A minibinder against a C39 peptidase domain

The binder covers a surface where the target's hydrophobic Leu55, Leu72, Leu92, Phe95 and Ile134 lie among polar residues such as Gln73, Asn93 and Thr132. The target is a cysteine peptidase family C39 domain-containing protein from Alteromonadales, and the binder is an 84-residue helical miniprotein.

Target sequence: MLNFNINSIPPLILQSEIAECGLASMAMVACYHGHKLDMPAMRKRFSANLKGMNLQQLIELGDNLGLASRALQCPLDEVHKLQTPCILHWDLNHFVVLTKVSGKGVAAKFAINDPAVGKRSLNSDEFSKHFTGICLELTPTSKFEAKQEQARMKFTQL

Starting binder: DEEAYKRYKEFASRLAEVLEKLKDATMEELVKAFRELLREARKATGIDDYEVVQLVMFPFNPPRSDAKEIREEFIEYLEELLKQ

Every structure and outcome here is a computed prediction, untested by experiment. Each mutant carries swaps in the binder and is compared with the baseline, the best design so far.

1. Is there any binding benefit from F60V and P62G? In the binder's loop, Phe60 rests on the target's Leu92, Asn93 and Phe95, and Pro62 on its Ile18. Prediction: yes, a benefit, and both swaps enter the baseline. Val60 packs against the target's Asn93, His94 and Phe95 and forms a backbone hydrogen bond with Met53, while Gly62 bonds to Asn93. A smaller side chain and a more flexible backbone probably let the loop settle closer, though neither swap is tried alone.

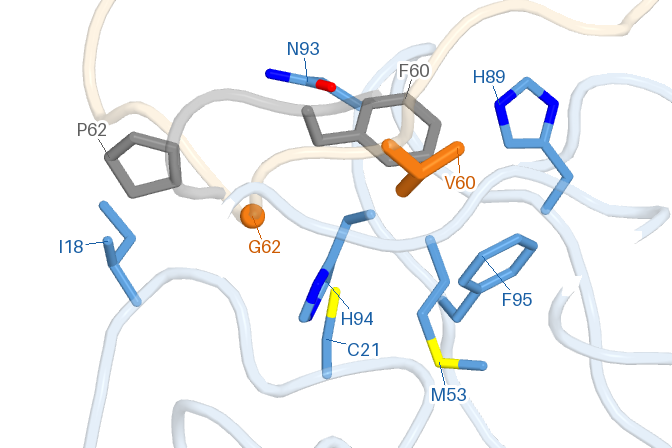
F60V and P62G near the target's Met53, Asn93, His94 and Phe95, with old side chains gray, new ones orange and target residues blue. Here and below, any dashes link polar atoms that lie close in one sampled model; a bond that most other predictions lack is treated as absent in the text.

2. Does binding rise after R35I, Y50D and N61L? The binder's Arg35 lies against the target's Leu76 and Thr132 and hydrogen-bonds to the backbone of Ser128 and Phe131. Tyr50 grazes the target's Arg70 and Ala71, and Asn61 bonds through its backbone to Asn93. Prediction: no, it falls steeply. No reliable complex emerges. Isoleucine cannot supply arginine's side-chain hydrogen bonds, which may be part of the cause.

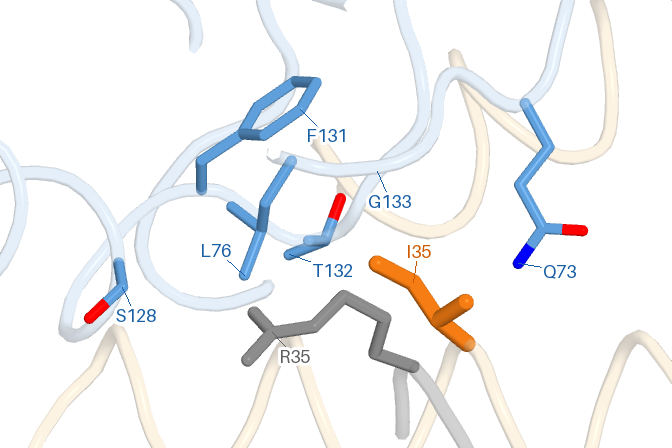
R35I overlaid on the baseline pose, near the target's Leu76, Ser128, Phe131 and Thr132.

3. Would a mutant with Y8Q and Y50E improve on the baseline? The binder's Tyr8 has no lasting hold on the target, and Tyr50 only brushes the target's Arg70 and Ala71. Prediction: no, a large setback. Neither new residue engages steadily, the binder shifts, and hydrogen bonds to the target's Gln73 and Asn54 disappear. Direct contacts explain little; perhaps Tyr8 supports the binder's own fold.

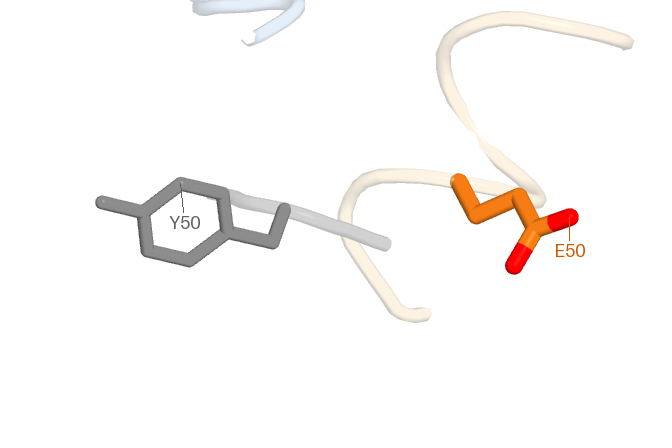
Y50E, with the baseline overlaid on the mutant's pose and no target residue near enough to draw.

4. Suppose we order the L30W, L38A mutant: should it bind better or worse? On the binder's second helix, Leu30 skims the target's Leu92, while Leu38 sits against Gln73 and Ile134. Prediction: much worse. Trp30 reaches the target's Leu92, but Ala38 loses its grip. Removing hydrophobic cover from Ile134 may be costly, or the bulky tryptophan may disturb its neighbors.

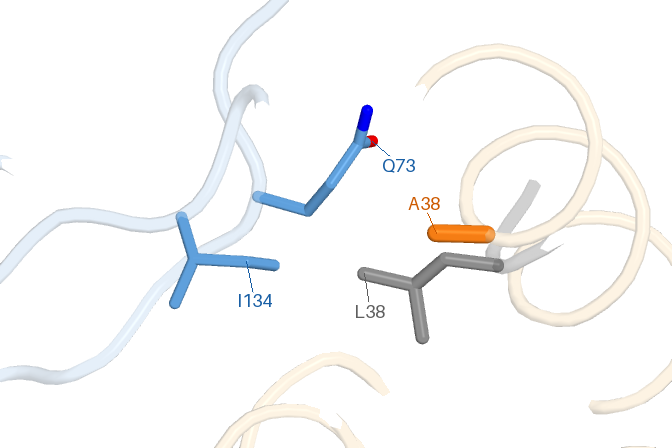
L38A beside the target's Gln73 and Ile134.

5. Is anything gained from L38N and V52W? The binder's Leu38 meets the target's Gln73 and Ile134, and Val52 meets its Leu72. Prediction: no, the pair is a liability. Asn38 hardly reaches its old partners, and Trp52 only grazes the target's Gln73. Polar asparagine is probably a poor match for Ile134, and tryptophan's extra bulk brings no firm packing.

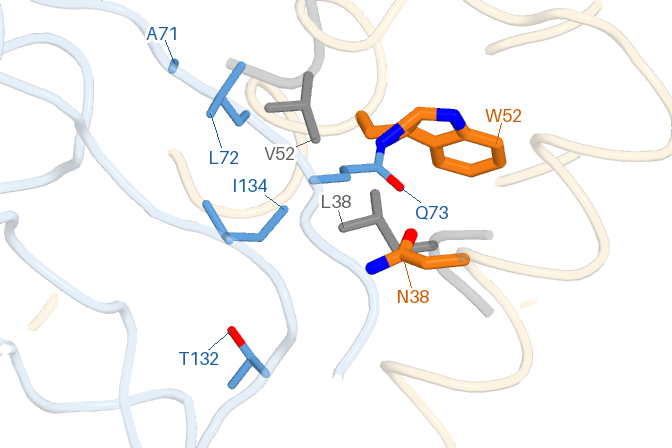
L38N and V52W near the target's Leu72, Gln73 and Ile134.

6. Does binding increase with V53A, V56Y and E73R? The binder's Val53 nestles against the target's Leu55, Gln56 and Ile59, Val56 rests on Ile134, and Glu73 brushes Asn93. Prediction: no, it falls. Ala53 and Arg73 find no steady partner, and Tyr56 leaves the target's Ile134 to skim Asn54 and Leu55. The ring may be too large for valine's place.

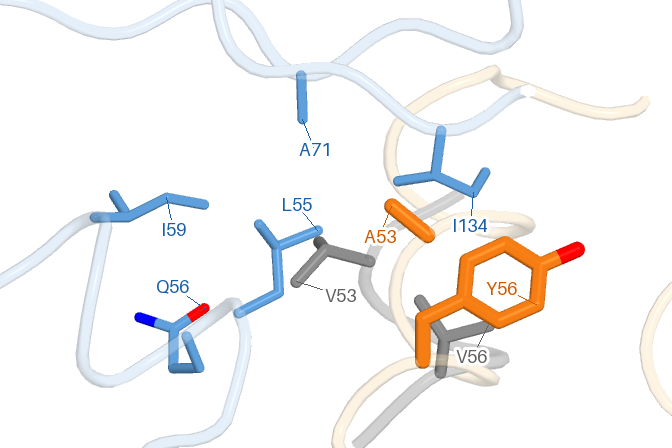
V56Y and V53A near the target's Leu55, Gln56, Ile59 and Ile134.

7. Would adopting N61G and P63G give us a better binder? The backbone of the binder's Asn61 bonds to the target's Asn93, and Pro63 leans on His94. Prediction: no, a setback. Gly61 makes backbone bonds with the target's Ala19 and Asn93, but Gly63 only brushes Ile18, and Gly62 loses a hydrogen bond to Asn93. Three consecutive glycines may leave the loop too floppy.

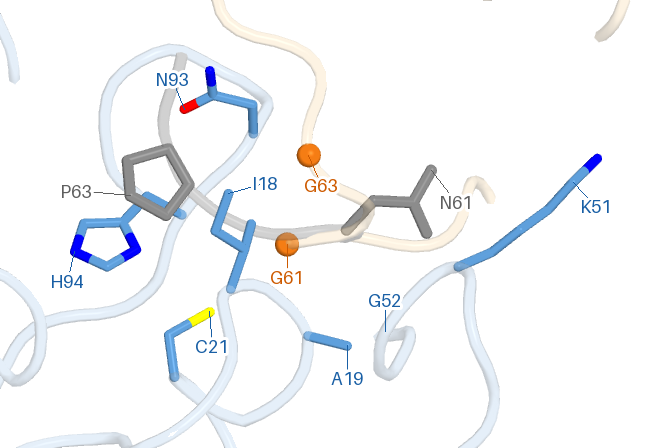
N61G and P63G near the target's Ile18, Ala19, Asn93 and His94.

8. If we order the R42A, Y50E, V53A mutant, should we expect stronger or weaker binding? The binder's Arg42 hydrogen-bonds to the target's Gln73, Tyr50 grazes Arg70 and Ala71, and Val53 contacts Leu55, Gln56 and Ile59. Prediction: stronger, and all three swaps join the baseline. Glu50 forms a salt bridge with the target's Arg70, and Ala53 packs on Ala71 and Leu72. Ala42 barely reaches the target's Gln73, which now pairs backbone to backbone with the binder's Asp49. The smaller side chains may let the third helix settle against this strand. Y50E and V53A each appear in a weaker mutant earlier, so the combination seems to matter.

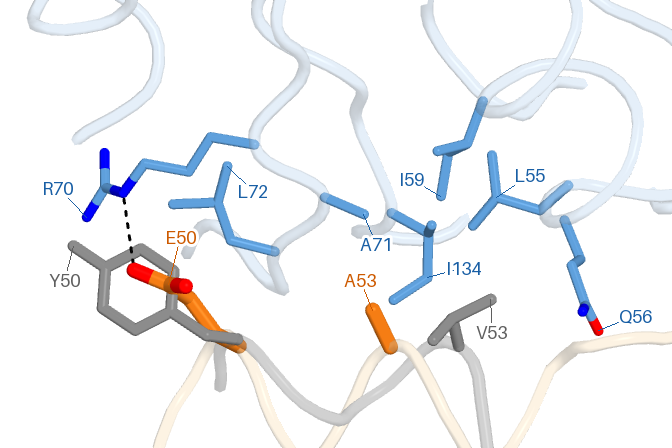
V53A and Y50E near the target's Arg70, Ala71 and Leu72.

9. Do N61G and F74V bring any benefit? The binder's Asn61 has a backbone bond to the target's Asn93, and Phe74 covers Leu92. Prediction: none, they are a liability. Gly61 still bonds to the target's Asn93, but Val74 loses Leu92, and the binder's Met57 slips off Leu55 and Gln56. Valine is probably too short to replace the ring.

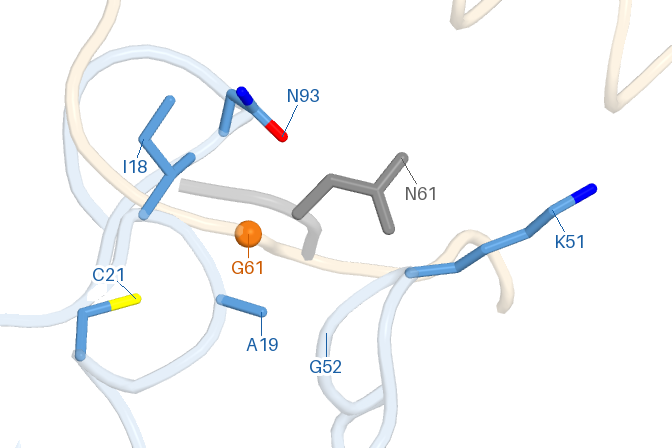
N61G near the target's Ile18, Ala19 and Asn93.

10. Does binding go up after V56Y and N61G? The binder's Val56 sits on the target's Ile134, and Asn61 bonds to its Asn93. Prediction: no, it drops sharply. The model finds no convincing placement. Crowding at 56 and extra flexibility at 61 are both plausible causes.

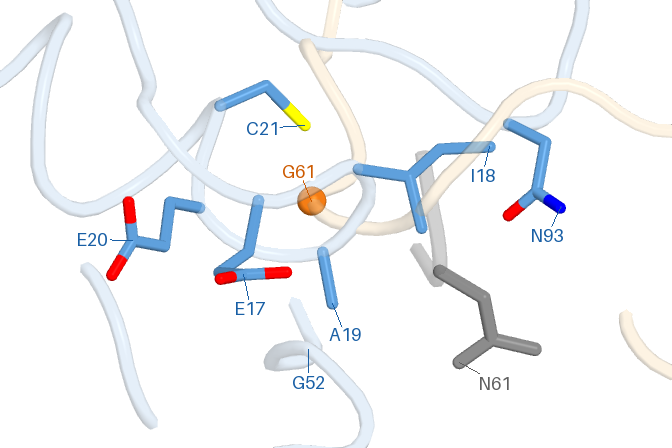
N61G overlaid on the baseline pose, near the target's Ile18, Ala19 and Asn93.

11. Would V56Y with M57N be an improvement? The binder's Val56 contacts the target's Ile134, and Met57 lies across Leu55 and Gln56. Prediction: no, a large setback. The docking becomes uncertain. Enlarging one hydrophobic residue and making its neighbor polar probably spoils the fit.

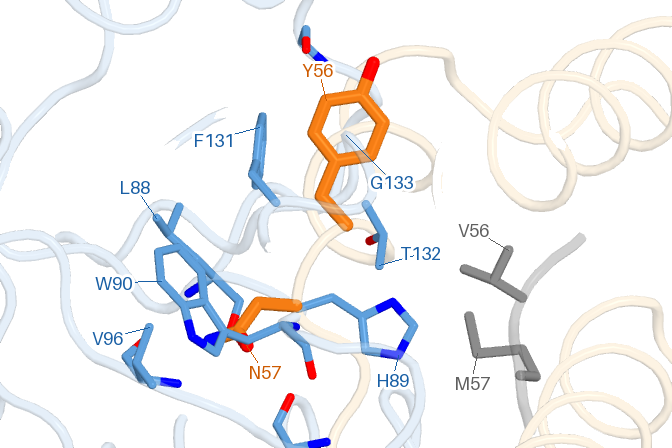
M57N and V56Y overlaid on the baseline pose, near the target's His89, Trp90 and Phe131.

12. Should a mutant ordered with M57N, N61G and E69T bind better or worse? The binder's Met57 packs against the target's Leu55 and Gln56, Asn61 bonds to Asn93, and Glu69 has no steady partner. Prediction: much worse. Asn57 hydrogen-bonds to the backbone of the target's Leu55 and Gln56, and Gly61 to that of Asn93, while Thr69 stays unengaged. However, the binder's Gly62 loses its bonds to Asn93. New polar contacts apparently fail to repay that loss and the missing methionine.

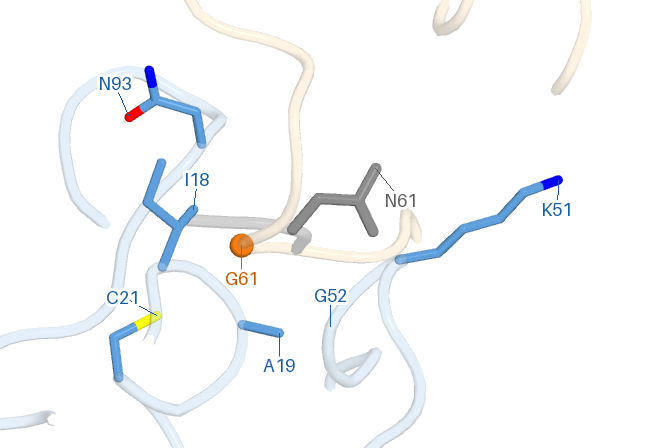
N61G beside the target's Ala19, Gly52 and Asn93.

13. Is there a benefit from M27I, R39M and E50M? The binder's Met27 touches the target's Asp91, Arg39 brushes Gln73, and Glu50 pairs with Arg70. Prediction: none, this set is a liability. Ile27 and Met39 keep similar contacts, but uncharged Met50 loses the salt bridge, and the binder's Asp49 parts from the target's Gln73. This suggests the charge pair helps hold the third helix in place.

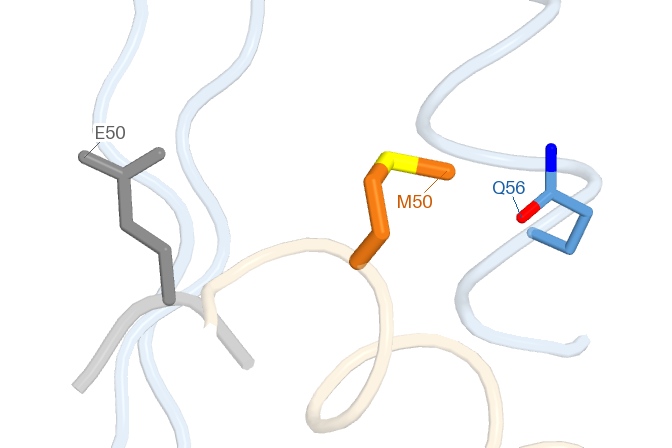
E50M near the target's Gln56, with the baseline overlaid on the mutant's pose.

14. Does binding rise with R35D, F58A and I70P? The binder's Arg35 bonds to the backbone of the target's Ser128 and Phe131, Phe58 skims Asn54, and Ile70 rests on Leu92 and Asn93. Prediction: no, it falls steeply. No trustworthy arrangement appears. Aspartate cannot donate hydrogen bonds to backbone carbonyls, and proline may break the fourth helix; either could be responsible.

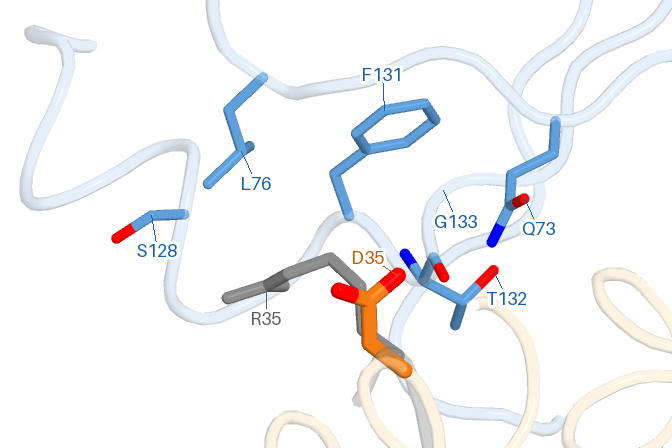
R35D overlaid on the baseline pose, near the target's Ser128, Phe131 and Thr132.

15. Would trading the baseline for the M57N, L81Y mutant help? The binder's Met57 covers the target's Leu55 and Gln56, while Leu81 makes no regular contact. Prediction: no, a large setback. Neither new residue holds the target, and the binder's Val60 loses the target's Met53 and His94. Methionine may help seat the whole loop.

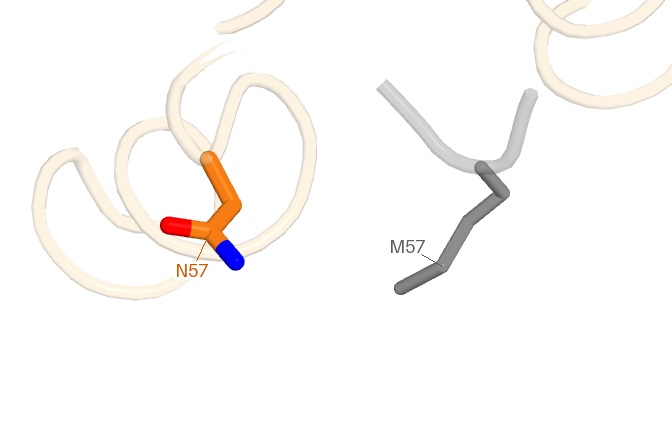
M57N, with the baseline overlaid on the mutant's pose and no target residue within drawing range.

16. Before ordering M57N with F58M, should we expect better or worse binding? The binder's Met57 lies on the target's Leu55 and Gln56, and Phe58 grazes Asn54. Prediction: much worse. The complex cannot be modelled reliably. Every mutant with Asn57 fares badly, which points to a need for hydrophobic packing there, although that swap never comes alone.

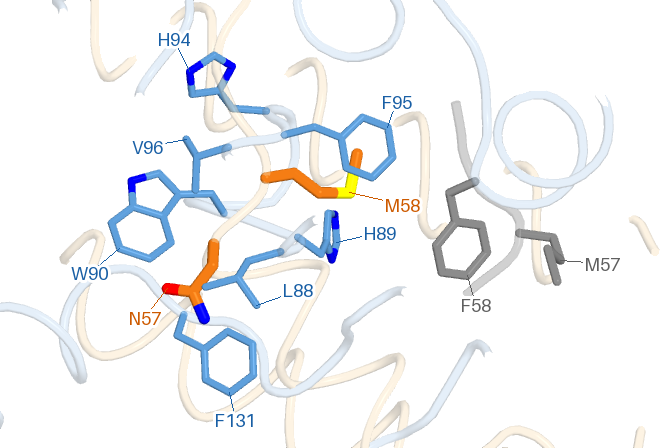
M57N and F58M overlaid on the baseline pose, near the target's His89, His94 and Phe95.

17. Do M27L, V60F and E73D offer any benefit? The binder's Met27 meets the target's Asp91, and Glu73 brushes Asn93. Val60 bonds to the target's Met53 and packs against Asn93, His94 and Phe95. Prediction: none, they are a severe liability. No dependable pose results. The other swaps are conservative, so the restored phenylalanine is the likeliest cause, perhaps crowding the loop in its closer position.

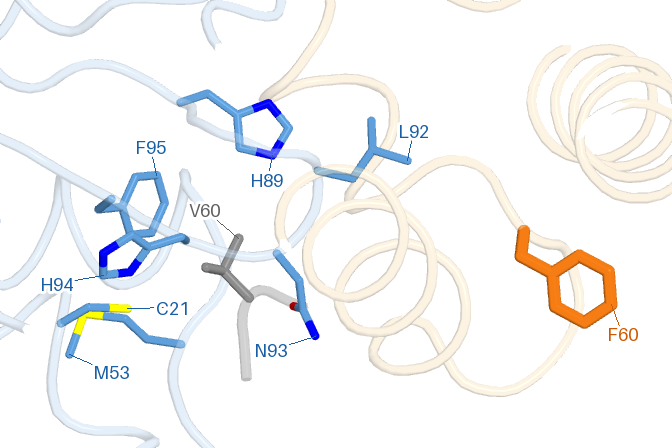
V60F overlaid on the baseline pose, near the target's Met53, Asn93, His94 and Phe95.

18. Does binding increase after M57I, V60Q and N61G? The binder's Met57 contacts the target's Leu55 and Gln56, Val60 sits among Met53, Asn93, His94 and Phe95, and Asn61 bonds to Asn93. Prediction: no, it drops sharply. The binder's placement becomes unreliable. Longer, polar glutamine may suit valine's niche poorly, but the swaps cannot be separated.

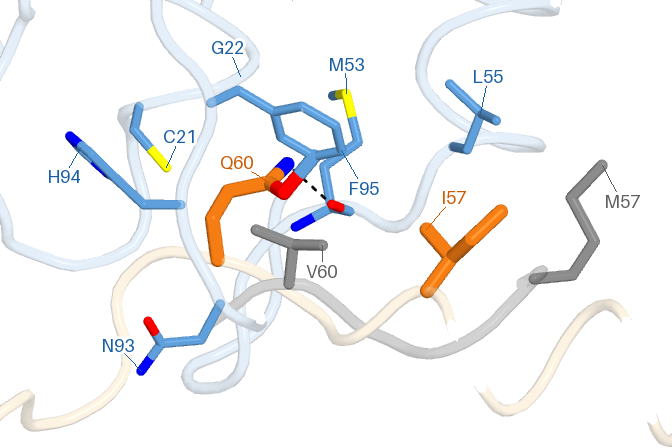
V60Q and M57I near the target's Met53, Leu55 and Phe95.

The best design is mutant 8, which carries R42A, Y50E, V53A, F60V and P62G. Its modelled interface is confident, and it is predicted to bind far better than the start.

Final binder: DEEAYKRYKEFASRLAEVLEKLKDATMEELVKAFRELLREAAKATGIDDEEVAQLVMFPVNGPRSDAKEIREEFIEYLEELLKQ

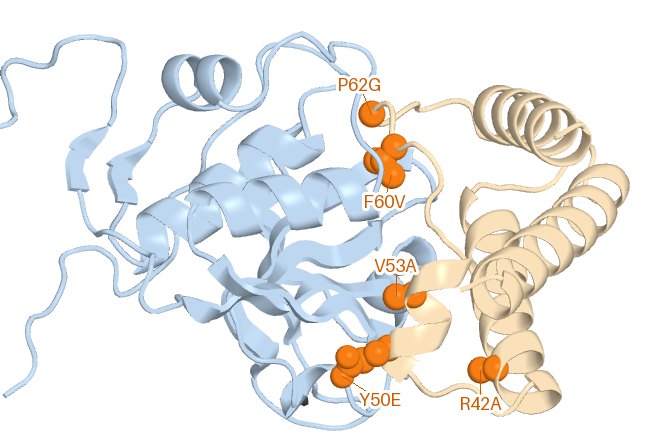
The final complex, with the target pale blue, the binder pale orange and side chains that differ from the start as orange spheres.

What does this target want from a binder? The predictions favor a close-fitting loop, with compact Val60 against the target's Asn93 to Phe95, Gly62 bonding to Asn93, and Asn61 and Pro63 retained. They favor hydrophobic cover, with the binder's Leu38 and Val56 on the target's Ile134, Met57 on Leu55, and Phe34, Ile70 and Phe74 on Leu92. On the polar side, they favor the binder's Arg35 bonding to the target's backbone, and acidic Glu50 facing the target's Arg70, accompanied by small Ala42 and Ala53.

Since the swaps come in groups, each preference is an inference. With that caution, the predictions argue against bulky rings at binder positions 56 and 60, polar residues at 38 and 57, further glycines in the loop, and giving up Arg35 or the salt bridge.